# Designing a minibinder against a DUF4136 domain-containing protein

The target is a DUF4136 domain-containing protein from Veillonellaceae.

Target sequence: MKIKLLATFLTFMMMTGMATAEEAVILTSAPEQVAIGAVGMPNPIKDYKSVSAVAEAVGFRPLTLDENEQFALTHSSAIQSAAQVSYIEKNVKNNNRILVRTALRSTVDGPTLSGYYGTPWQVDVVNHTIVFVTESDSSAYAAYWRSGAFIYSVSATESTHEDFGRIVKSLVQKTEKERVF

Starting minibinder: SDILKFMLDSVGSASEFYLALMYILRKYPDERREILEELLRRVRSSDDLSEERKAEFASVIRSQLDKLDQ

In silico complex, binder last:
Amino acid sequence: MKIKLLATFLTFMMMTGMATAEEAVILTSAPEQVAIGAVGMPNPIKDYKSVSAVAEAVGFRPLTLDENEQFALTHSSAIQSAAQVSYIEKNVKNNNRILVRTALRSTVDGPTLSGYYGTPWQVDVVNHTIVFVTESDSSAYAAYWRSGAFIYSVSATESTHEDFGRIVKSLVQKTEKERVF
Amino acid sequence: SDILKFMLDSVGSASEFYLALMYILRKYPDERREILEELLRRVRSSDDLSEERKAEFASVIRSQLDKLDQ
Repeated sequence: MKIKLLATFLTFMMMTGMATAEEAVILTSAPEQVAIGAVGMPNPIKDYKSVSAVAEAVGFRPLTLDENEQFALTHSSAIQSAAQVSYIEKNVKNNNRILVRTALRSTVDGPTLSGYYGTPWQVDVVNHTIVFVTESDSSAYAAYWRSGAFIYSVSATESTHEDFGRIVKSLVQKTEKERVF
Repeated sequence: SDILKFMLDSVGSASEFYLALMYILRKYPDERREILEELLRRVRSSDDLSEERKAEFASVIRSQLDKLDQ
């Protein structure tokens, strides 16, 4: 997929023209209760010392960003049946946080995994994967997709079409190479 | 190479199926009938879809075919 994701983001952004501040708050709260139907009590996010420790706790390898100079890992967590690896963008004035989540596709839907509810989702094709994407305001982005037995999401609190598109493309390609059924 | 296979592998609900289908039909407007008929064949013959899911996807496809026949 050439630059279709970026063009799709731009087009859908202009056509929908909507974003809400509540979507960014929901993104930080993690929607684990919807996934299991628990009665009345939110499950806490459980932090671990490493991605490997999260993998042991959830029983699968969490999706991660490749090592690079742009992002620093800040937290490795489990939210019910989902793994979350959190990053902060280094050397920028904006407080851009990247949340990468992994779960078995049978356990949670995409909007719930991503933390973005009530926003219009749009479709693009990234490499060989169909990706569902949304933008809740002019700088917050989320995407989710399925590959093999898993569902994935990535969100960014303060990014751009181009920067977010590159992150999504890199992660999708990684999930295609590491596909487990 | 096979966008219809990627579509069926990627969706988990009727609403996701609809969104993906609308994207594909918009991208290939001259081939809408061929796409819909082939996708219907694949949905009906799928070993991976439950009977309920087959019915949901087939309903979406038939709705689009009906619109072409107006």

All structures and binding outcomes here are computed predictions, not measurements.

## G12N

G12N leaves the variant level by the score with its parent, the best design so far, here the starting one. Gly12 sits in a binder loop and only grazes the target's Arg146. The pose shifts, but asparagine makes the same marginal contact, so its amide appears to add little. The change is not kept.

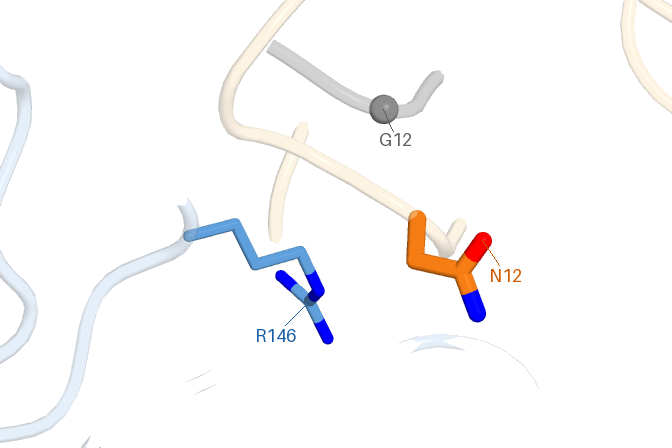
G12N beside the target's Arg146, with the old side chain in gray, the new one in orange and target residues in blue. Throughout, dashed lines are the polar contacts of just the one model drawn; a bond that most other predictions lack is treated as absent in the text.

## M7E

With M7E, the variant is inferior by the score and is set aside. Met7, in the binder's first helix, rests against the target's Ile130, whereas glutamate forms a salt bridge with the target's Arg179. As the binder moves, its Phe6 leaves the target's His128 and its Ser10 loses a backbone hydrogen bond to the target's Arg146. The new charge pair seems a poor trade for nonpolar packing and these neighboring contacts.

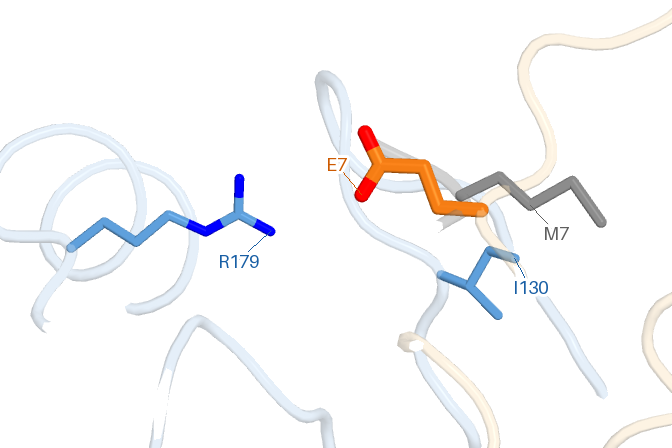
M7E with the target's Ile130 and Arg179.

## F6D

F6D is superior by the score and becomes the parent. In the first helix, aspartate lies against the target's His128 just as phenylalanine did, so this contact does not require an aromatic ring. The pose adjusts, and the binder's Ser10 gains a hydrogen bond to the backbone of the target's Ile130. A small polar side chain may suit the histidine better, or may let the helix settle more favorably.

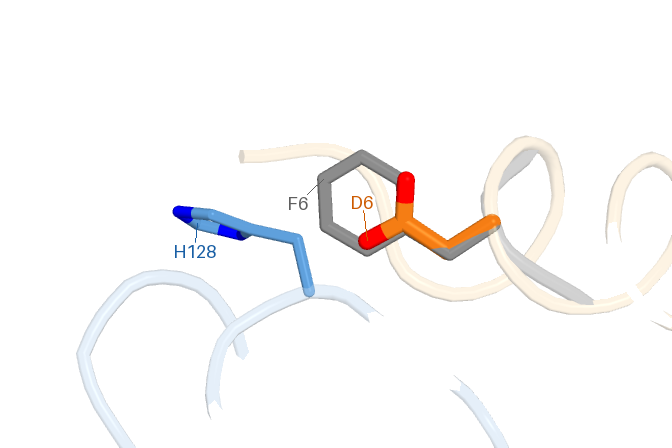
F6D at the target's His128, with the old binder laid onto the new pose.

## K5L

The K5L variant proves inferior by the score and is dropped. Neither lysine nor leucine at this first-helix position holds a steady target contact. Yet the binder shifts, losing both the contact of its Asp6 with the target's His128 and the hydrogen bond from its Ser10 to the target's Ile130. The cost is probably indirect, arising from how the helix sits.

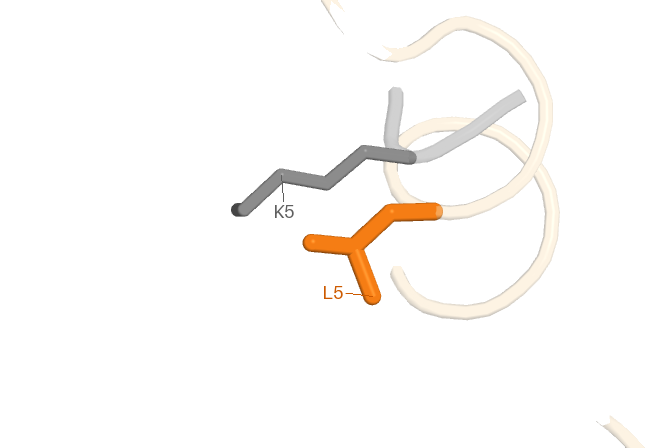
K5L, with no target residue close enough to draw.

## L19V

By the score, L19V is inferior, so leucine stays. Leu19, in the binder's second helix, nestles against the target's Trp121 and Phe132. Valine instead touches the target's Val25, Leu27 and Val123. Both side chains are nonpolar, but valine is shorter, and reaching the aromatic pair appears to be worth more than these replacement contacts.

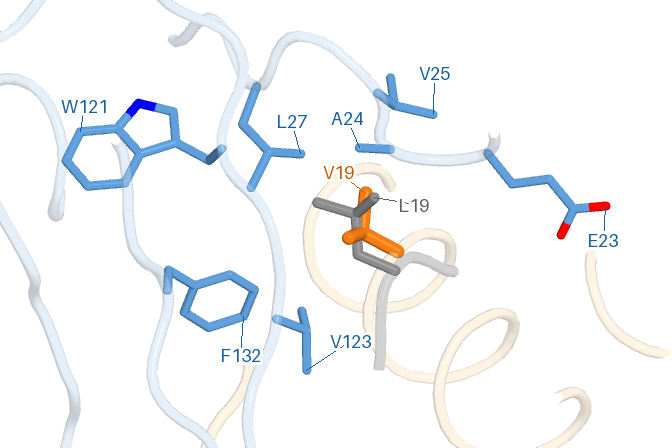
L19V among target residues including Val25, Leu27, Trp121, Val123 and Phe132.

## R26N

R26N makes no clear difference to the score and is not adopted. Arg26 of the binder's second helix has no lasting contact with the target, and neither does asparagine. Although the pose moves, the positive charge seems dispensable here.

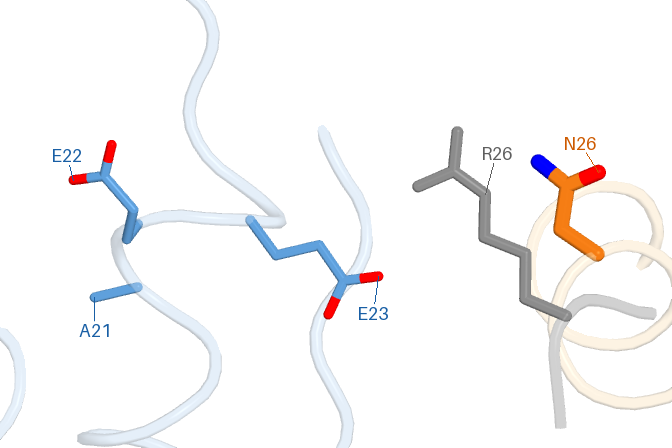
R26N near the target's Ala21, Glu22 and Glu23.

## Y18F

Y18F scores about the same as the parent, which is retained. The change removes a hydroxyl from the binder's second helix and shifts the pose. Neither ring engages the target steadily, so the hydroxyl has no evident interface role to lose.

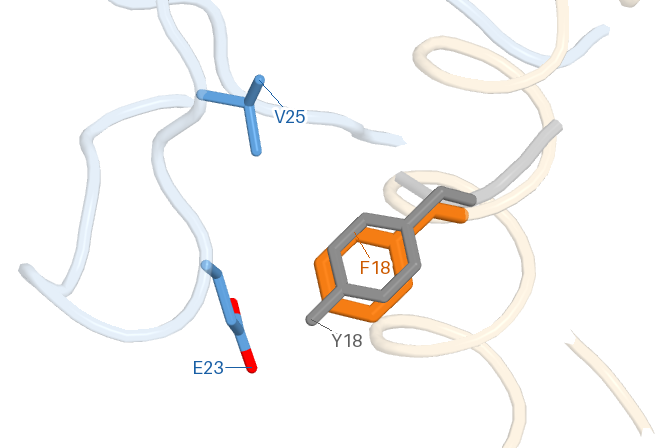
Y18F near the target's Glu23 and Val25.

## E16Y

E16Y is far inferior by the score and is discarded. In the parent's second helix, Glu16 lies against the target's Phe132 and Tyr144, hydrogen-bonds to that tyrosine and forms a salt bridge with the target's Arg146. The variant cannot be placed on the target with confidence, so its contacts are unknown. Tyrosine is bulkier and uncharged, and it plausibly fails at a site that rewards both glutamate's slim chain and its carboxylate.

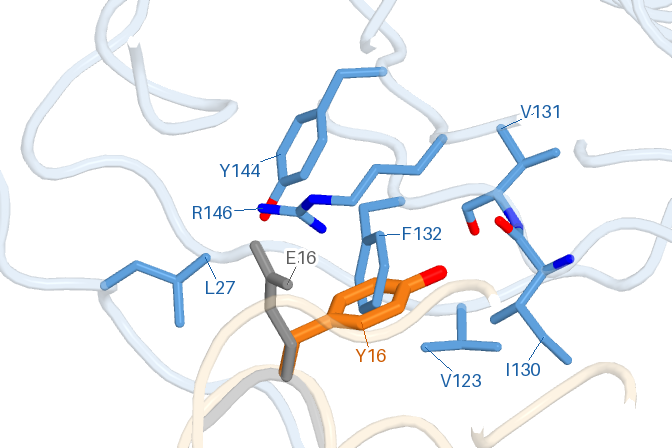
E16Y laid onto the parent's pose, among target residues including Phe132, Tyr144 and Arg146.

## Y23F

The score is essentially unchanged by Y23F, and the parent stands. The binder's Tyr23, in the second helix, covers the target's Val123, Asp124 and Val125. In a shifted pose, phenylalanine keeps both valines but loses the aspartate. This suggests that the useful part is the ring against the nonpolar strand residues, with the hydroxyl optional.

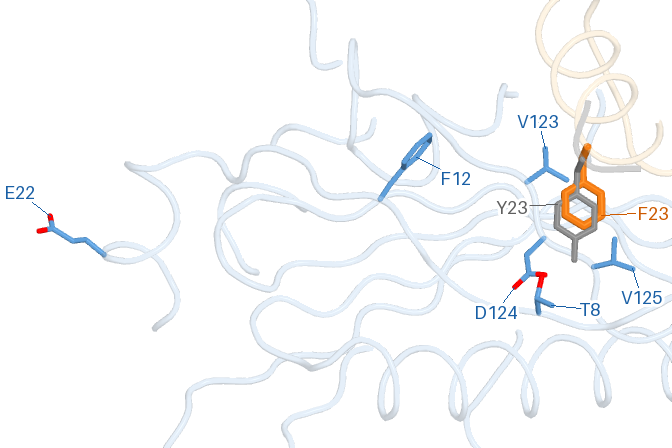
Y23F with target residues including Val123, Asp124 and Val125.

## I35V

I35V ties approximately with the parent by the score and is not carried forward. This third-helix position makes no steady target contact with either side chain. The binder appears to tolerate losing one carbon here, even though its pose changes.

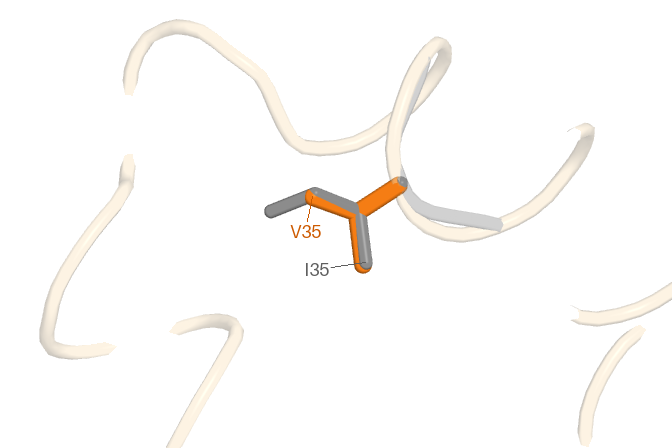
I35V, with the old binder laid onto the new pose and no target residue close enough to draw.

## S10F

For S10F the score is comparable to the parent's, so the change is not taken up. Ser10, in the binder's first helix, touches the target's Ile130 and hydrogen-bonds to its backbone. Phenylalanine gives up that bond, lies against the target's Thr129 and Ile130, and preserves its own backbone hydrogen bond to the target's Arg146.

In the altered pose, the binder's Ile3 also reaches Ile130, while its Asp6 leaves the target's His128. The gains and losses may roughly cancel.

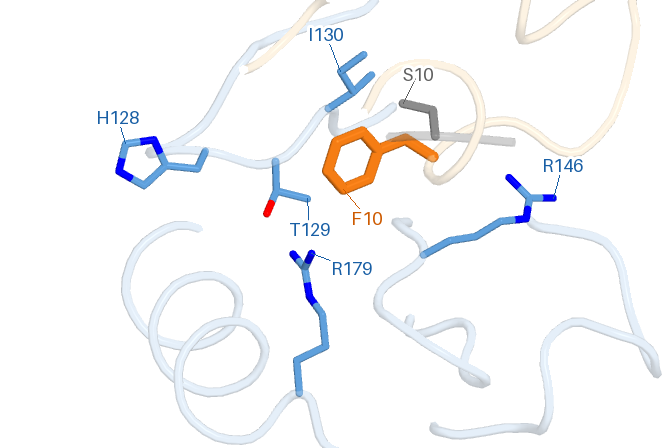
S10F with target residues including Thr129, Ile130 and Arg146.

## R42F

R42F gives a variant inferior by the score, and arginine is retained. Neither residue at this third-helix position contacts the target steadily. Still, the binder moves, and its Asp6 and Ser10 lose, respectively, the contact with the target's His128 and the hydrogen bond to the target's Ile130. As with K5L, replacing a positive residue with a hydrophobic one seems to disturb the interface indirectly, though the contacts do not show how.

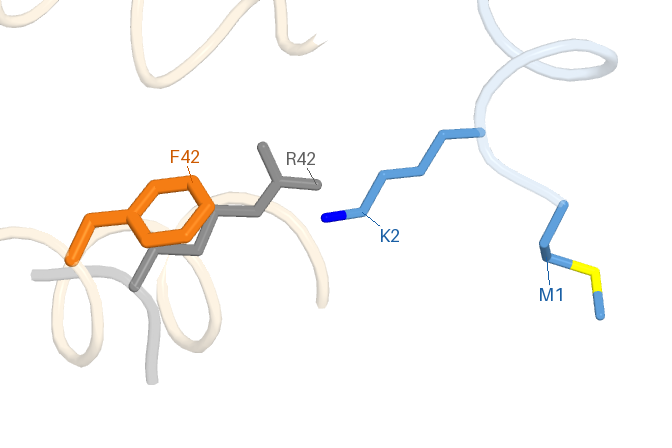
R42F near the target's Met1 and Lys2.

## S10G

S10G comes out superior by the score, and the new parent carries it together with F6D. Without a side chain, this first-helix position loses both its packing and its hydrogen bond with the target's Ile130. Only its backbone hydrogen bond to the target's Arg146 remains.

The contacts alone do not explain the gain. Glycine's backbone freedom may ease the shift in pose, something neither serine nor phenylalanine offers. The result also cautions against crediting the earlier F6D gain to the serine's hydrogen bond alone.

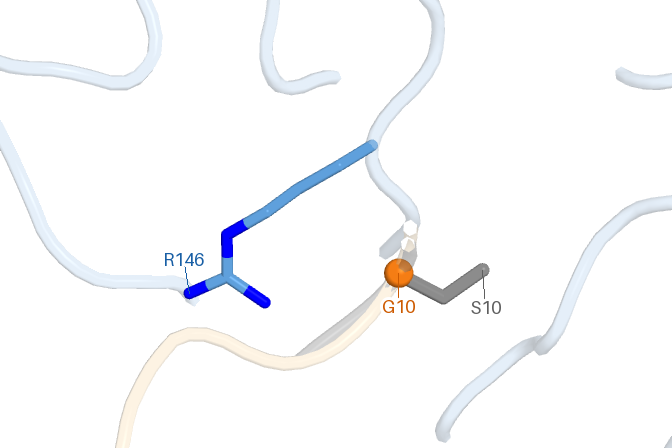
S10G beside the target's Arg146, with the old binder laid onto the new pose.

## G12A

Against this parent, G12A is even by the score and is not kept. Alanine in the binder's loop only brushes the target's Arg146, as glycine does. The pose shifts and the binder's Met7 settles against the target's Ile130, without a clear benefit. Together with G12N, this suggests that position 12 accepts small side chains but gains little from them.

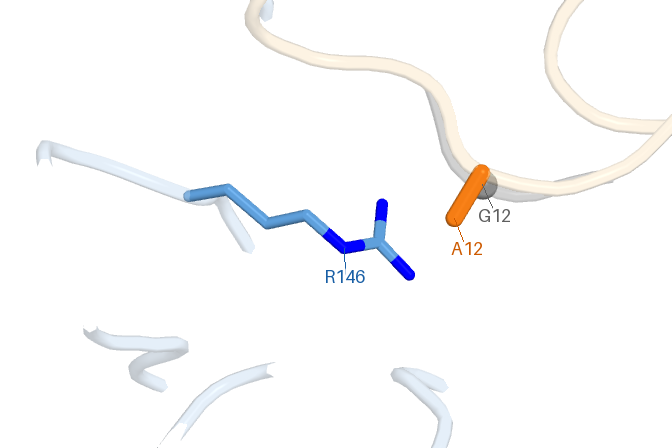
G12A beside the target's Arg146, with the old binder laid onto the new pose.

## Y18R

Y18R is neither superior nor inferior by the score, and tyrosine remains. The pose changes, but arginine finds no steady partner on the target either. With aromatic and charged residues performing alike, this second-helix position appears permissive.

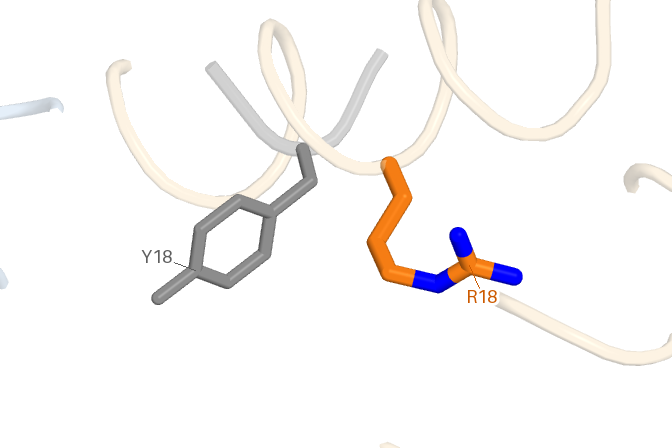
Y18R, with no target residue close enough to draw.

## S59A

With S59A the score holds about steady, and the parent is unchanged. Position 59, in the binder's fourth helix, has no consistent target contact before or after. Alanine generally favors helices more than serine does, but here a shift in pose comes with no evident advantage.

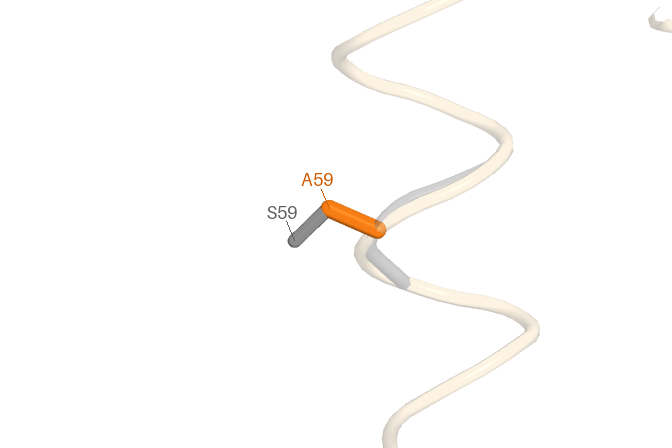
S59A, with the old binder laid onto the new pose and no target residue close enough to draw.

## L49F

The L49F variant roughly matches the parent by the score and is left behind. Neither side chain at this binder loop position engages the target steadily. In the shifted pose, the binder's Ser1 gains a hydrogen bond to the target's His128, but an added bond need not improve the overall prediction.

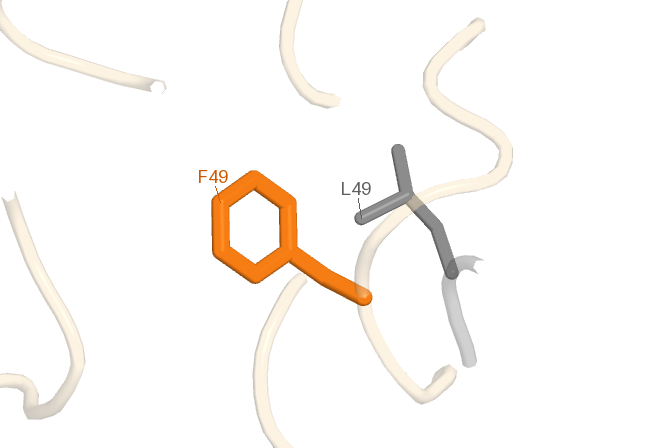
L49F, with no target residue close enough to draw.

## M7I

M7I has little effect on the score and is not adopted. The parent's Met7 only skims the target's Ile130, while isoleucine packs against it. Also in the first helix, the binder's Ser1 now meets the target's His128 and its Ile3 meets the target's Val125. Compared with the earlier M7E, this suggests that position 7 tolerates another nonpolar residue better than an acid, although closer packing brings no clear reward.

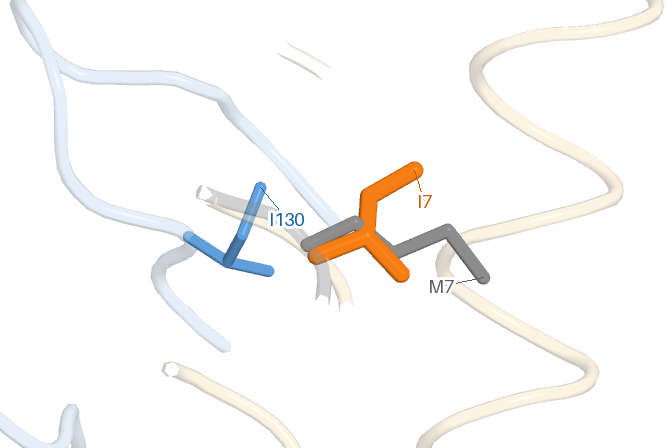
M7I at the target's Ile130, with the old binder laid onto the new pose.

## The resulting design

The best design overall combines F6D+S10G. It is far superior to the starting design by the score, and its interface is predicted with confidence.

Final sequence: SDILKDMLDGVGSASEFYLALMYILRKYPDERREILEELLRRVRSSDDLSEERKAEFASVIRSQLDKLDQ

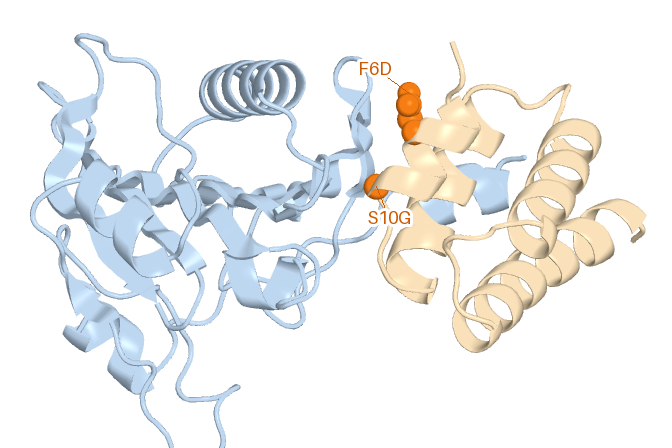
The whole final complex, with the target in pale blue, the binder in pale orange and the side chains that differ from the start as orange spheres.

## What this target wants from a binder

On the binder's second helix, the predictions favor glutamate at position 16, where it packs with the target's Phe132 and Tyr144, hydrogen-bonds to Tyr144 and pairs with Arg146. They favor leucine at 19, long enough to reach the target's Trp121 and Phe132. At 23, either tyrosine or phenylalanine supplies a ring for the target's Val123 and Val125.

On the first helix, they favor small residues at two positions: aspartate at 6 against the target's His128, and glycine at 10. The backbones of the binder's Asp9 and Gly10 hydrogen-bond to the target's Arg105 and Arg146, respectively. Position 7, near the target's Ile130, does best among the residues tried with nonpolar methionine or isoleucine.

The changes tried at binder positions 12, 18, 26, 35, 49 and 59 matter little. The predictions argue most strongly against tyrosine in place of Glu16, and also against valine at 19, glutamate at 7, and the hydrophobic replacements tried for Lys5 and Arg42, even though those last two positions make no steady contact with the target.